Client: The target is arsenate reductase from Mortierellaceae: MKPPMITIYHNPRSAVSREALRLLKQASTHQVFRVDLVQNITESPTAAQVTAICGYLGKGVPERGARMLLVPEARMAHTVAQAIEAIQADPTFLKKPLLVNWVQSRAVIADPPYIVKDFVKGVGLKAGNQ

The starting antibody Fv, numbered sequentially along each chain, is: VH: DVQLQESGPSLVKPSQTLSLTCSVTGDSVTSDAWSWIRKFPGNRLEYMGYVSRSGFTNYNPSLKSRISITRDTSKNQYYLDLNSVTTEDTATYYCANYYNDYWGQGTLVTVSA VL: DIVLTQSPATLSVTPGNSVSLSCRASQSVLNLLHWYQQKSHESPRLLIKYASERMSGIPSRFRGRGRGTRFRLSINSVETEDFGMYFCQQRFDFPRTFGGGTKLEIK

The two are predicted to dock like this:
Amino acid sequence: MKPPMITIYHNPRSAVSREALRLLKQASTHQVFRVDLVQNITESPTAAQVTAICGYLGKGVPERGARMLLVPEARMAHTVAQAIEAIQADPTFLKKPLLVNWVQSRAVIADPPYIVKDFVKGVGLKAGNQ
Amino acid sequence: DVQLQESGPSLVKPSQTLSLTCSVTGDSVTSDAWSWIRKFPGNRLEYMGYVSRSGFTNYNPSLKSRISITRDTSKNQYYLDLNSVTTEDTATYYCANYYNDYWGQGTLVTVSA
Amino acid sequence: DIVLTQSPATLSVTPGNSVSLSCRASQSVLNLLHWYQQKSHESPRLLIKYASERMSGIPSRFRGRGRGTRFRLSINSVETEDFGMYFCQQRFDFPRTFGGGTKLEIK
Repeated sequence: MKPPMITIYHNPRSAVSREALRLLKQASTHQVFRVDLVQNITESPTAAQVTAICGYLGKGVPERGARMLLVPEARMAHTVAQAIEAIQADPTFLKKPLLVNWVQSRAVIADPPYIVKDFVKGVGLKAGNQ
Repeated sequence: DVQLQESGPSLVKPSQTLSLTCSVTGDSVTSDAWSWIRKFPGNRLEYMGYVSRSGFTNYNPSLKSRISITRDTSKNQYYLDLNSVTTEDTATYYCANYYNDYWGQGTLVTVSA
Repeated sequence: DIVLTQSPATLSVTPGNSVSLSCRASQSVLNLLHWYQQKSHESPRLLIKYASERMSGIPSRFRGRGRGTRFRLSINSVETEDFGMYFCQQRFDFPRTFGGGTKLEIK
């Protein structure tokens, strides 16, 4: 059985994103889960992944998720299709740090970075704990 | 409104580099993403790639290391370079914005010895 | 790459009659499918974006519908200016791909 995985879309030039990554890695030393680090600025979620993330972020309201996923410079995008096109047009339009738990269908913009601590609650198994 | 105009040679020899210019008026080349699309004989359209507003590029894998799309903000132009052409690169080449609602008139490029 | 299959390859129609053009995607593209018209000696013209949204200036006789893998472009009461090539384009995944086209010609 593979350990659970949390994906982080990381901006190494952002203090907020660096702190979010630090907290995520710290949690992964106490809880058994893997960190999938995406830090190449040109690597973006696929269209299928953007679709899923919008649903996760919007808590079932994908258009809300689409707006949450994008930096303010891309604010004219209001639909999932427009968010897909915006991120493909410019990978810097993806708001970071973005955390995704694909198995649990959850996502969050970890700004402020402390949100990471809430996001990882109950993910993975500690040694001798269930 | 936004106007796009291709310019460049109409004849290129095999193994050479095909170089085209798109002149943009009515918008800044840094305000949008800009693409190249070509139409082969027989009405087949191929999306070649684009340069993003931030300067990142995305190229059709079929063209991989042969293609380069660049910009010159001072001239408000963007460019296509396609290396090592063969007769199979004979096509009408279009510049177009990212959303493909503005197109140039197209320029036919023939690759022939 | 996502393959778009357009059918029929050619439609012969008398002006005034209605037609429907088909575009099928090899996988779901949601509503990220656009329709283009290209008349002889002209550049492609974007008619419909996001499967059903007509561009400004496109006559209401053009209607797009579909989602996922199956899309149609309807032209009610075809006019002589409508003859030419019609292409669908998916913008869901890169590279963006076009269908092979449907030629609309006078019967």

Consultant: Every effect I describe rests on a computed structure and its computed interface, with nothing measured.

Client: Is heavy F56L/light L32Y a predicted improvement over the template, meaning the best design so far?

Consultant: No, it is a large step backward. Heavy Phe56 packs against the target's Thr42 and Pro91, and light Leu32 against its Ala81, Ile84 and Glu85. The variant has no reliable modelled placement, so I cannot trace new contacts or blame either substitution alone.

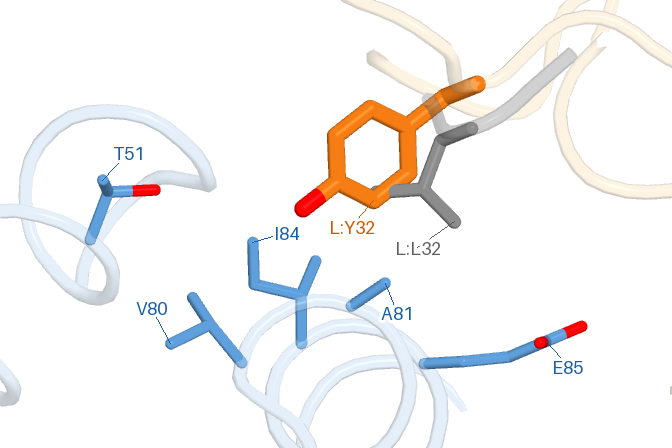
Light L32Y is shown near target Ala81, Ile84 and Glu85, with the old side chain gray, the new one orange and target residues blue. Only one of the repeated predictions is pictured each time, with dashes for its possible hydrogen bonds; a bond that most other predictions lack is treated as absent in the text.

Client: Does light F92Y/F94P have improved predicted binding?

Consultant: Yes, it improves, and this becomes the template. Light Tyr92 keeps phenylalanine's contact with target Ala47 and its backbone hydrogen bond to target Gln88. It gives up packing on the target's Ala48 and Ile84, but its hydroxyl bonds to the Ala48 backbone. Light Pro94 rests against Gln88, where Phe94 has no steady contact. Either change could supply the gain.

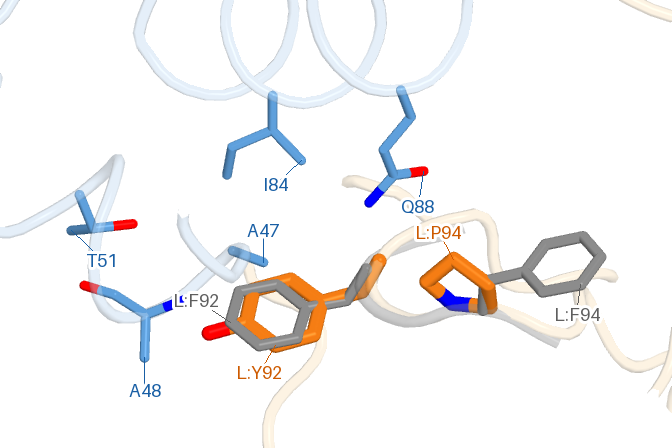
Light F92Y/F94P is shown with target Ala47, Ala48, Ile84 and Gln88.

Client: Which way does computed affinity move with heavy S52K?

Consultant: Downward. Heavy Ser52 only grazes the target's Ala89 and Asp90, and lysine makes no firm contact either. Despite some gains elsewhere, neighbouring heavy Ser54 loses both hydrogen bonds to Asp90, suggesting that the long side chain unsettles this loop.

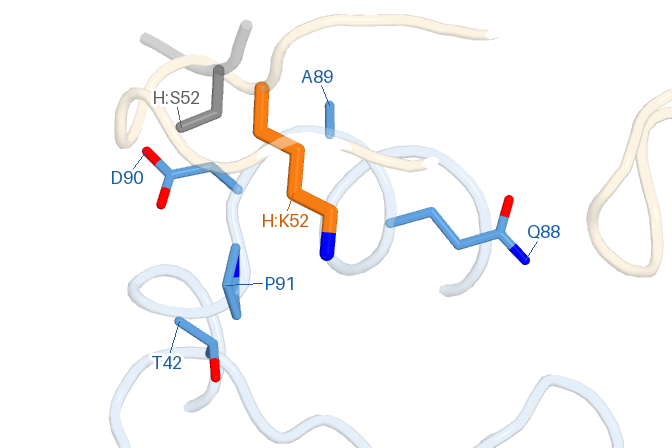
Heavy S52K is shown with target Thr42, Gln88, Ala89, Asp90 and Pro91.

Client: Does heavy Y98F/N100L raise, lower or preserve predicted binding?

Consultant: It raises it, and both substitutions join the template. Heavy Phe98 loses tyrosine's hydrogen bond to the target's Ala89 backbone, but extends its packing from target Gln88 and Ala89 to Glu85. The backbone of heavy Arg53 now bonds to Ala89. Heavy position 100 has no steady target contact before or after. A plain ring may suit this stretch of helix, though an indirect contribution from the leucine remains possible.

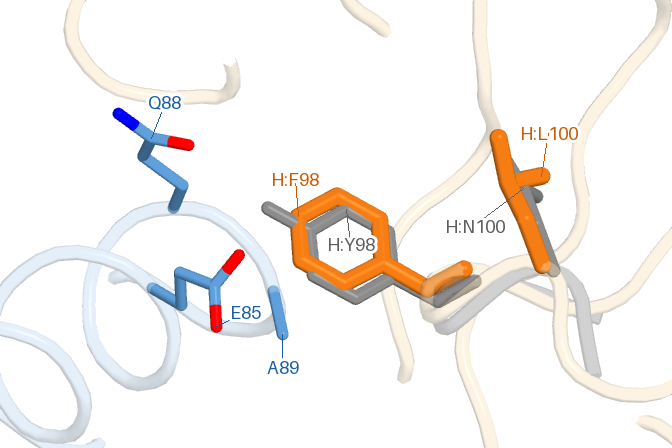
Heavy Y98F/N100L is shown with target Glu85, Gln88 and Ala89.

Client: Suppose heavy F56R/light Y92F were introduced. What would happen?

Consultant: Predicted binding would weaken. Heavy Phe56 covers the target's Ile41, Thr42 and Pro91, whereas arginine retains only Thr42. Light Phe92 regains target Ile84 but cannot bond to the Ala48 backbone. Reduced nonpolar packing and the missing hydroxyl are both plausible costs.

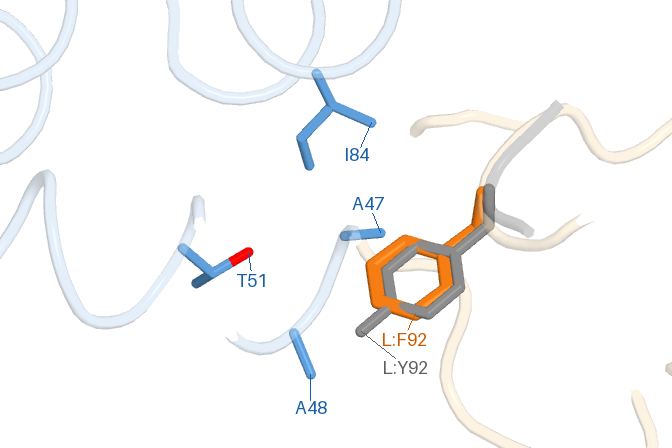
Light Y92F is shown with target Ala47, Ala48, Thr51 and Ile84.

Client: My colleague expects heavy A33P/F98W to bind more poorly than the template. Is that so?

Consultant: The prediction agrees with your colleague. Heavy Pro33 touches target Ala89 just as alanine does. Heavy Trp98 keeps the target's Gln88 and Ala89 but loses Glu85, and heavy Arg53 loses its backbone bond. The larger ring may fit less well, or proline may distort its loop.

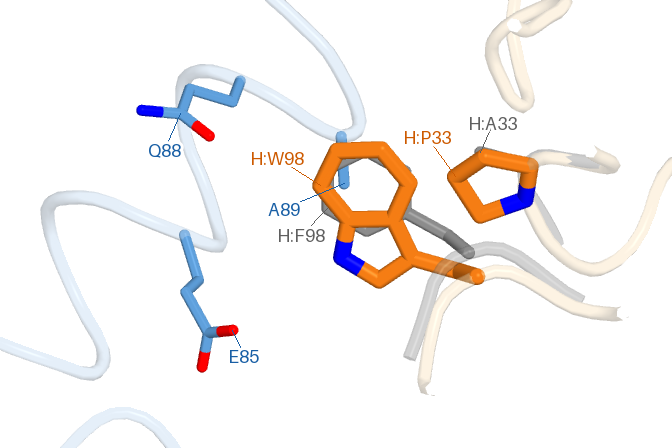
Heavy A33P/F98W is shown with target Glu85, Gln88 and Ala89.

Client: Is heavy S54H/light Y92L an improvement in the modelling?

Consultant: No, it is a long way backward. Heavy Ser54 hydrogen-bonds to the target's Asp90 and Thr92, while histidine keeps the first bond and merely packs on Thr92. Nearby, heavy Arg53 loses target Phe93 and heavy Phe56 loses target Pro91, possibly through crowding. Light Leu92 also drops the bond to target Ala48, so the blame may be shared.

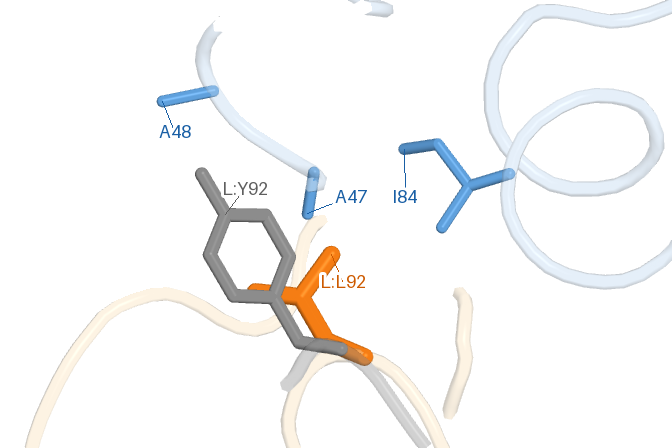
Light Y92L is shown with target Ala47, Ala48 and Ile84.

Client: Has predicted binding improved in the heavy A33H/light P95Y version?

Consultant: No, it has declined. Heavy His33 adds target Phe93 to alanine's contact with Ala89, but heavy Arg53 loses its backbone bond to Ala89 and its packing on target Asp90. Light position 95 has no steady contact either way. With gains as well as losses elsewhere, the contacts do not settle the cause.

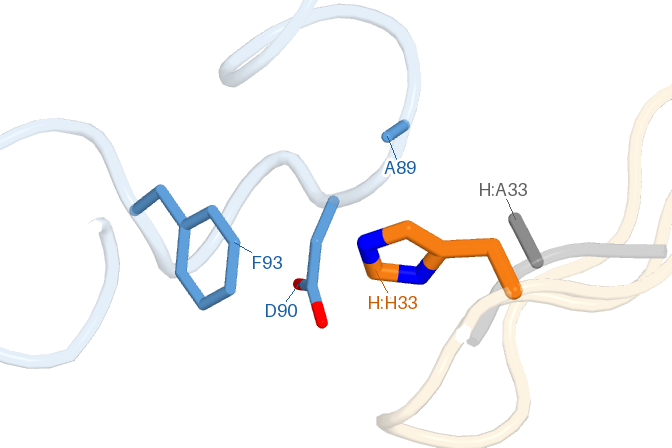
Heavy A33H is shown with target Ala89, Asp90 and Phe93.

Client: Where does computed affinity go with heavy F98K?

Consultant: Sharply downward. Heavy Phe98 lies against the target's Glu85, Gln88 and Ala89, and with lysine no dependable complex emerges. A positive charge near a glutamate may look attractive, but I infer that this site needs the ring's broad surface and tolerates a buried charge poorly.

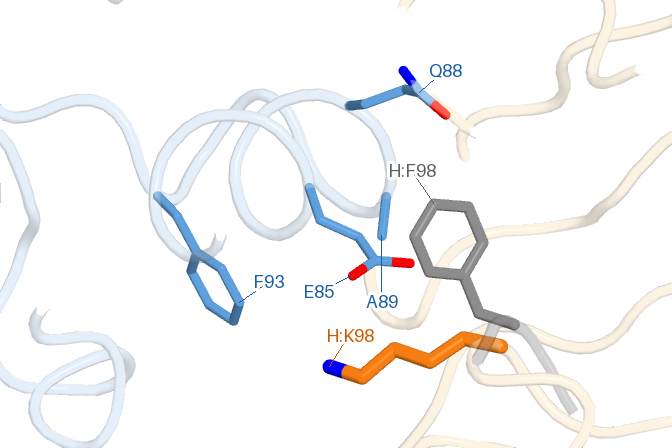
Heavy F98K is shown with target Glu85, Gln88, Ala89 and Phe93.

Client: Does light L32E/Y50E raise, lower or preserve modelled binding?

Consultant: It lowers it greatly. Light Leu32 and Tyr50 together cover the target's Ala81, Gln82, Ile84 and Glu85, and the tyrosine hydrogen-bonds to Glu85. The variant's placement is too uncertain to read, but replacing that packing with negative charges beside a glutamate is probably unfavorable.

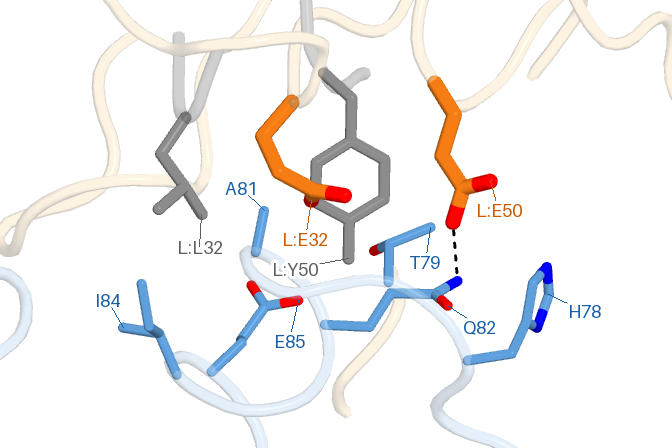
Light L32E/Y50E is shown with target Ala81, Gln82, Ile84 and Glu85.

Client: What would happen if heavy Y99D/light R96K were introduced?

Consultant: Binding would be expected to weaken severely. Heavy Tyr99 packs on target Glu85, whereas aspartate puts a like charge next to it. Light Arg96 only brushes Glu85, and lysine has no steady contact. Light Tyr50 and Arg91 also lose packing on that helix. Repulsion is a likely explanation, although the pair is not separated.

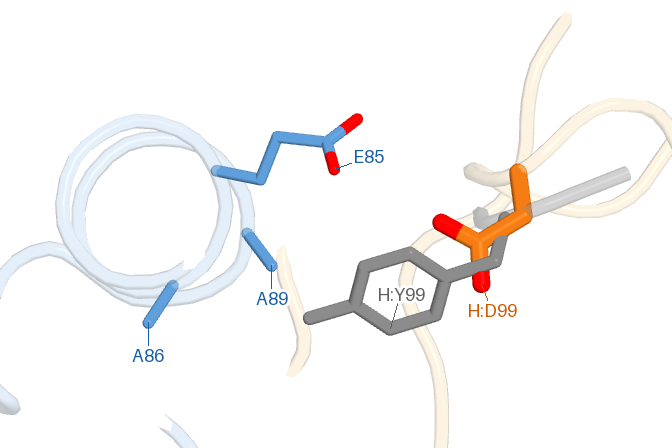
Heavy Y99D is shown with target Glu85, Ala86 and Ala89.

Client: Is my colleague right to expect poorer binding from light Y50F?

Consultant: No, predicted binding is comparable, and the template keeps tyrosine. Light Phe50 still packs on the target's Ala81, Gln82 and Glu85. The hydroxyl's bond to Glu85 disappears, but light His34 forms one instead, which may explain why the hydroxyl seems dispensable.

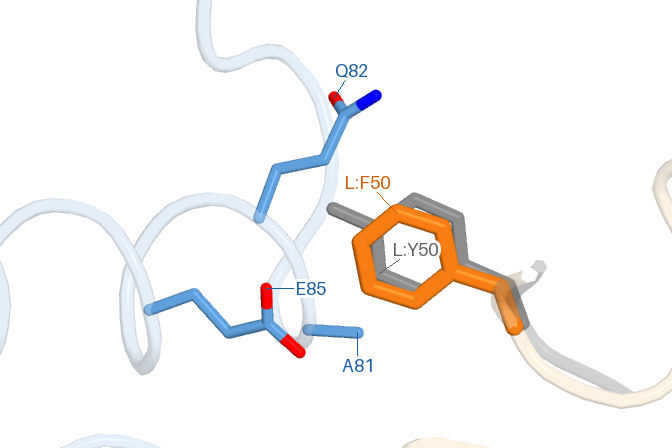
Light Y50F is shown with target Ala81, Gln82 and Glu85.

Client: Is heavy R53S a predicted improvement over the template?

Consultant: No, it is a major setback. Heavy Arg53 packs on the target's Asp90 and Phe93, forms a salt bridge with Asp90 and makes a backbone bond to target Ala89. Serine offers only a hydrogen bond to Asp90. It presumably lacks the reach to replace arginine, whose long stem supplies packing as well as carrying a charge.

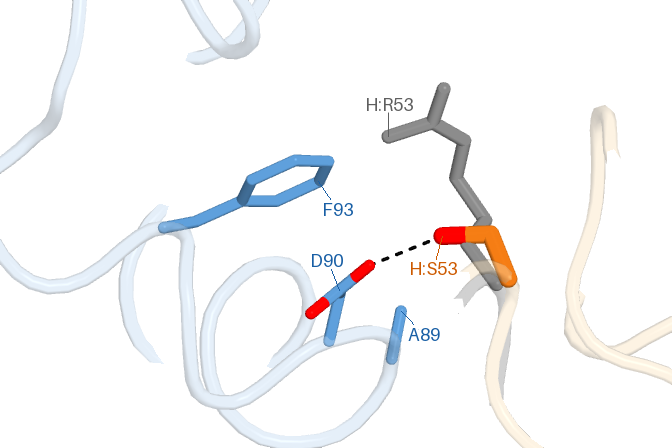
Heavy R53S is shown with target Ala89, Asp90 and Phe93.

Client: Does the heavy F98L version show improved binding in the predictions?

Consultant: No, it declines. Of heavy Phe98's contacts with target Glu85, Gln88 and Ala89, leucine keeps only Ala89, and new hydrogen bonds from light His34 and Arg91 do not compensate. Being hydrophobic is apparently not enough, and the ring's size and flat shape seem to matter.

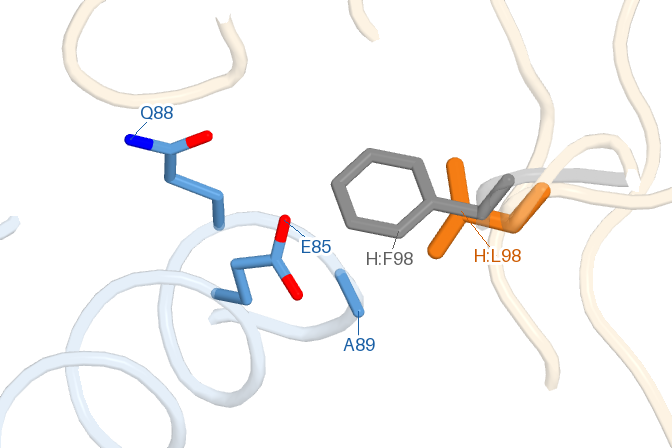
Heavy F98L is shown with target Glu85, Gln88 and Ala89.

Client: Which way does computed affinity move with heavy Y50A?

Consultant: Upward, making this the template. Heavy Tyr50 packs on target Gln88 and bonds to its backbone, while alanine has no steady contact. However, heavy Ser52 now packs on target Asp90, the heavy Ser54 backbone bonds to it, and light His34 bonds to target Glu85. Heavy Arg53 loses its Ala89 and Asp90 interactions, including the salt bridge. Removing the ring may let the loop settle better, though the contacts alone do not explain the net gain.

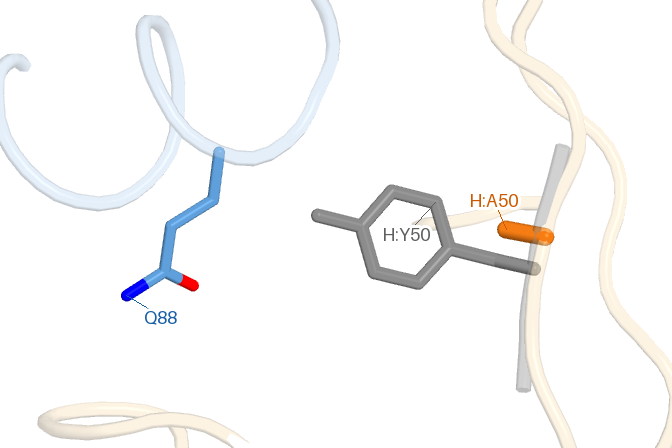
Heavy Y50A is shown with target Gln88.

Client: Does heavy F56I/Y99K raise, lower or preserve predicted binding?

Consultant: It lowers it. Heavy Phe56 spans the target's Ile41, Thr42, Pro91 and Thr92, but isoleucine reaches only Ile41 and Pro91, and heavy Ser54 loses its bond to Thr92. Heavy Tyr99 skims target Glu85, and lysine forms no steady contact despite its opposite charge. Reduced coverage at heavy 56 may be responsible, but it is not isolated.

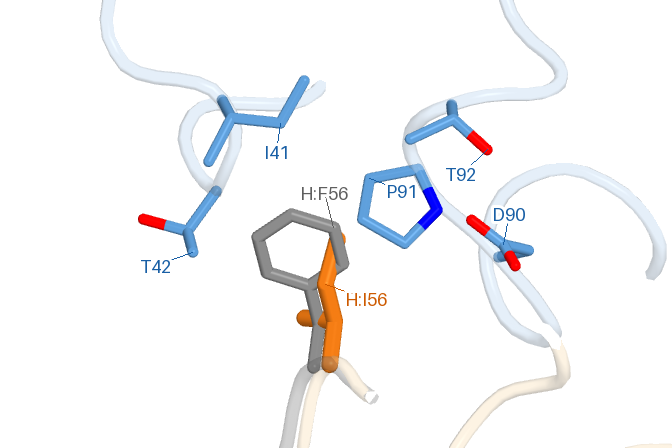
Heavy F56I is shown with target Ile41, Thr42, Asp90, Pro91 and Thr92.

Client: Which design is best overall?

Consultant: The one carrying heavy Y50A/Y98F/N100L and light F92Y/F94P. It has a confidently modelled interface and is predicted to bind far better than the start: VH: DVQLQESGPSLVKPSQTLSLTCSVTGDSVTSDAWSWIRKFPGNRLEYMGAVSRSGFTNYNPSLKSRISITRDTSKNQYYLDLNSVTTEDTATYYCANFYLDYWGQGTLVTVSA VL: DIVLTQSPATLSVTPGNSVSLSCRASQSVLNLLHWYQQKSHESPRLLIKYASERMSGIPSRFRGRGRGTRFRLSINSVETEDFGMYFCQQRYDPPRTFGGGTKLEIK

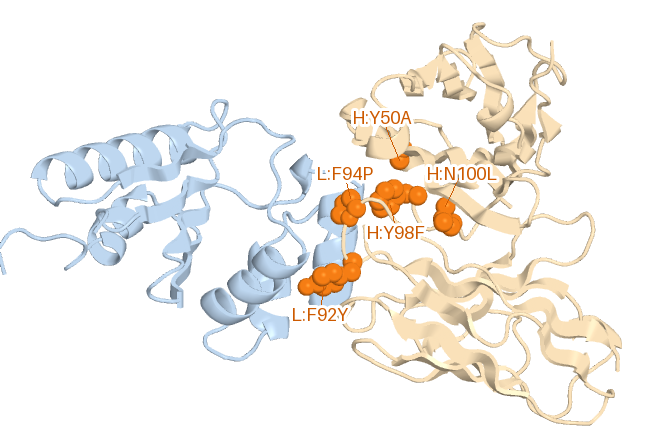
The final complex is shown with the target pale blue, the binder pale orange and the side chains that differ from the start as orange spheres.

Client: So what does this target want from a binder?

Consultant: The predictions favor packing along the target's helix from Ala81 to Ala89, using phenylalanine at heavy 98, leucine at light 32 and an aromatic ring at light 50. Target Glu85 takes a salt bridge from light Arg91 and hydrogen bonds from light His34 and Tyr50. Tyrosine is favored at light 92, against target Ala47, although its bond to Ala48 does not persist in the final model.

Around target Asp90, they favor small serines at heavy 52 and 54, with alanine at heavy 50. Heavy Arg53 reaches target Phe93, which may matter more than its salt bridge, and heavy Phe56 covers the patch around target Pro91.

They disfavor acidic residues near target Glu85, lysine at heavy 52, serine at heavy 53, and leucine or lysine at heavy 98. The preferences at light 32 and 92 and heavy 54 and 56, like the warning about acids, come from paired substitutions and are less certain.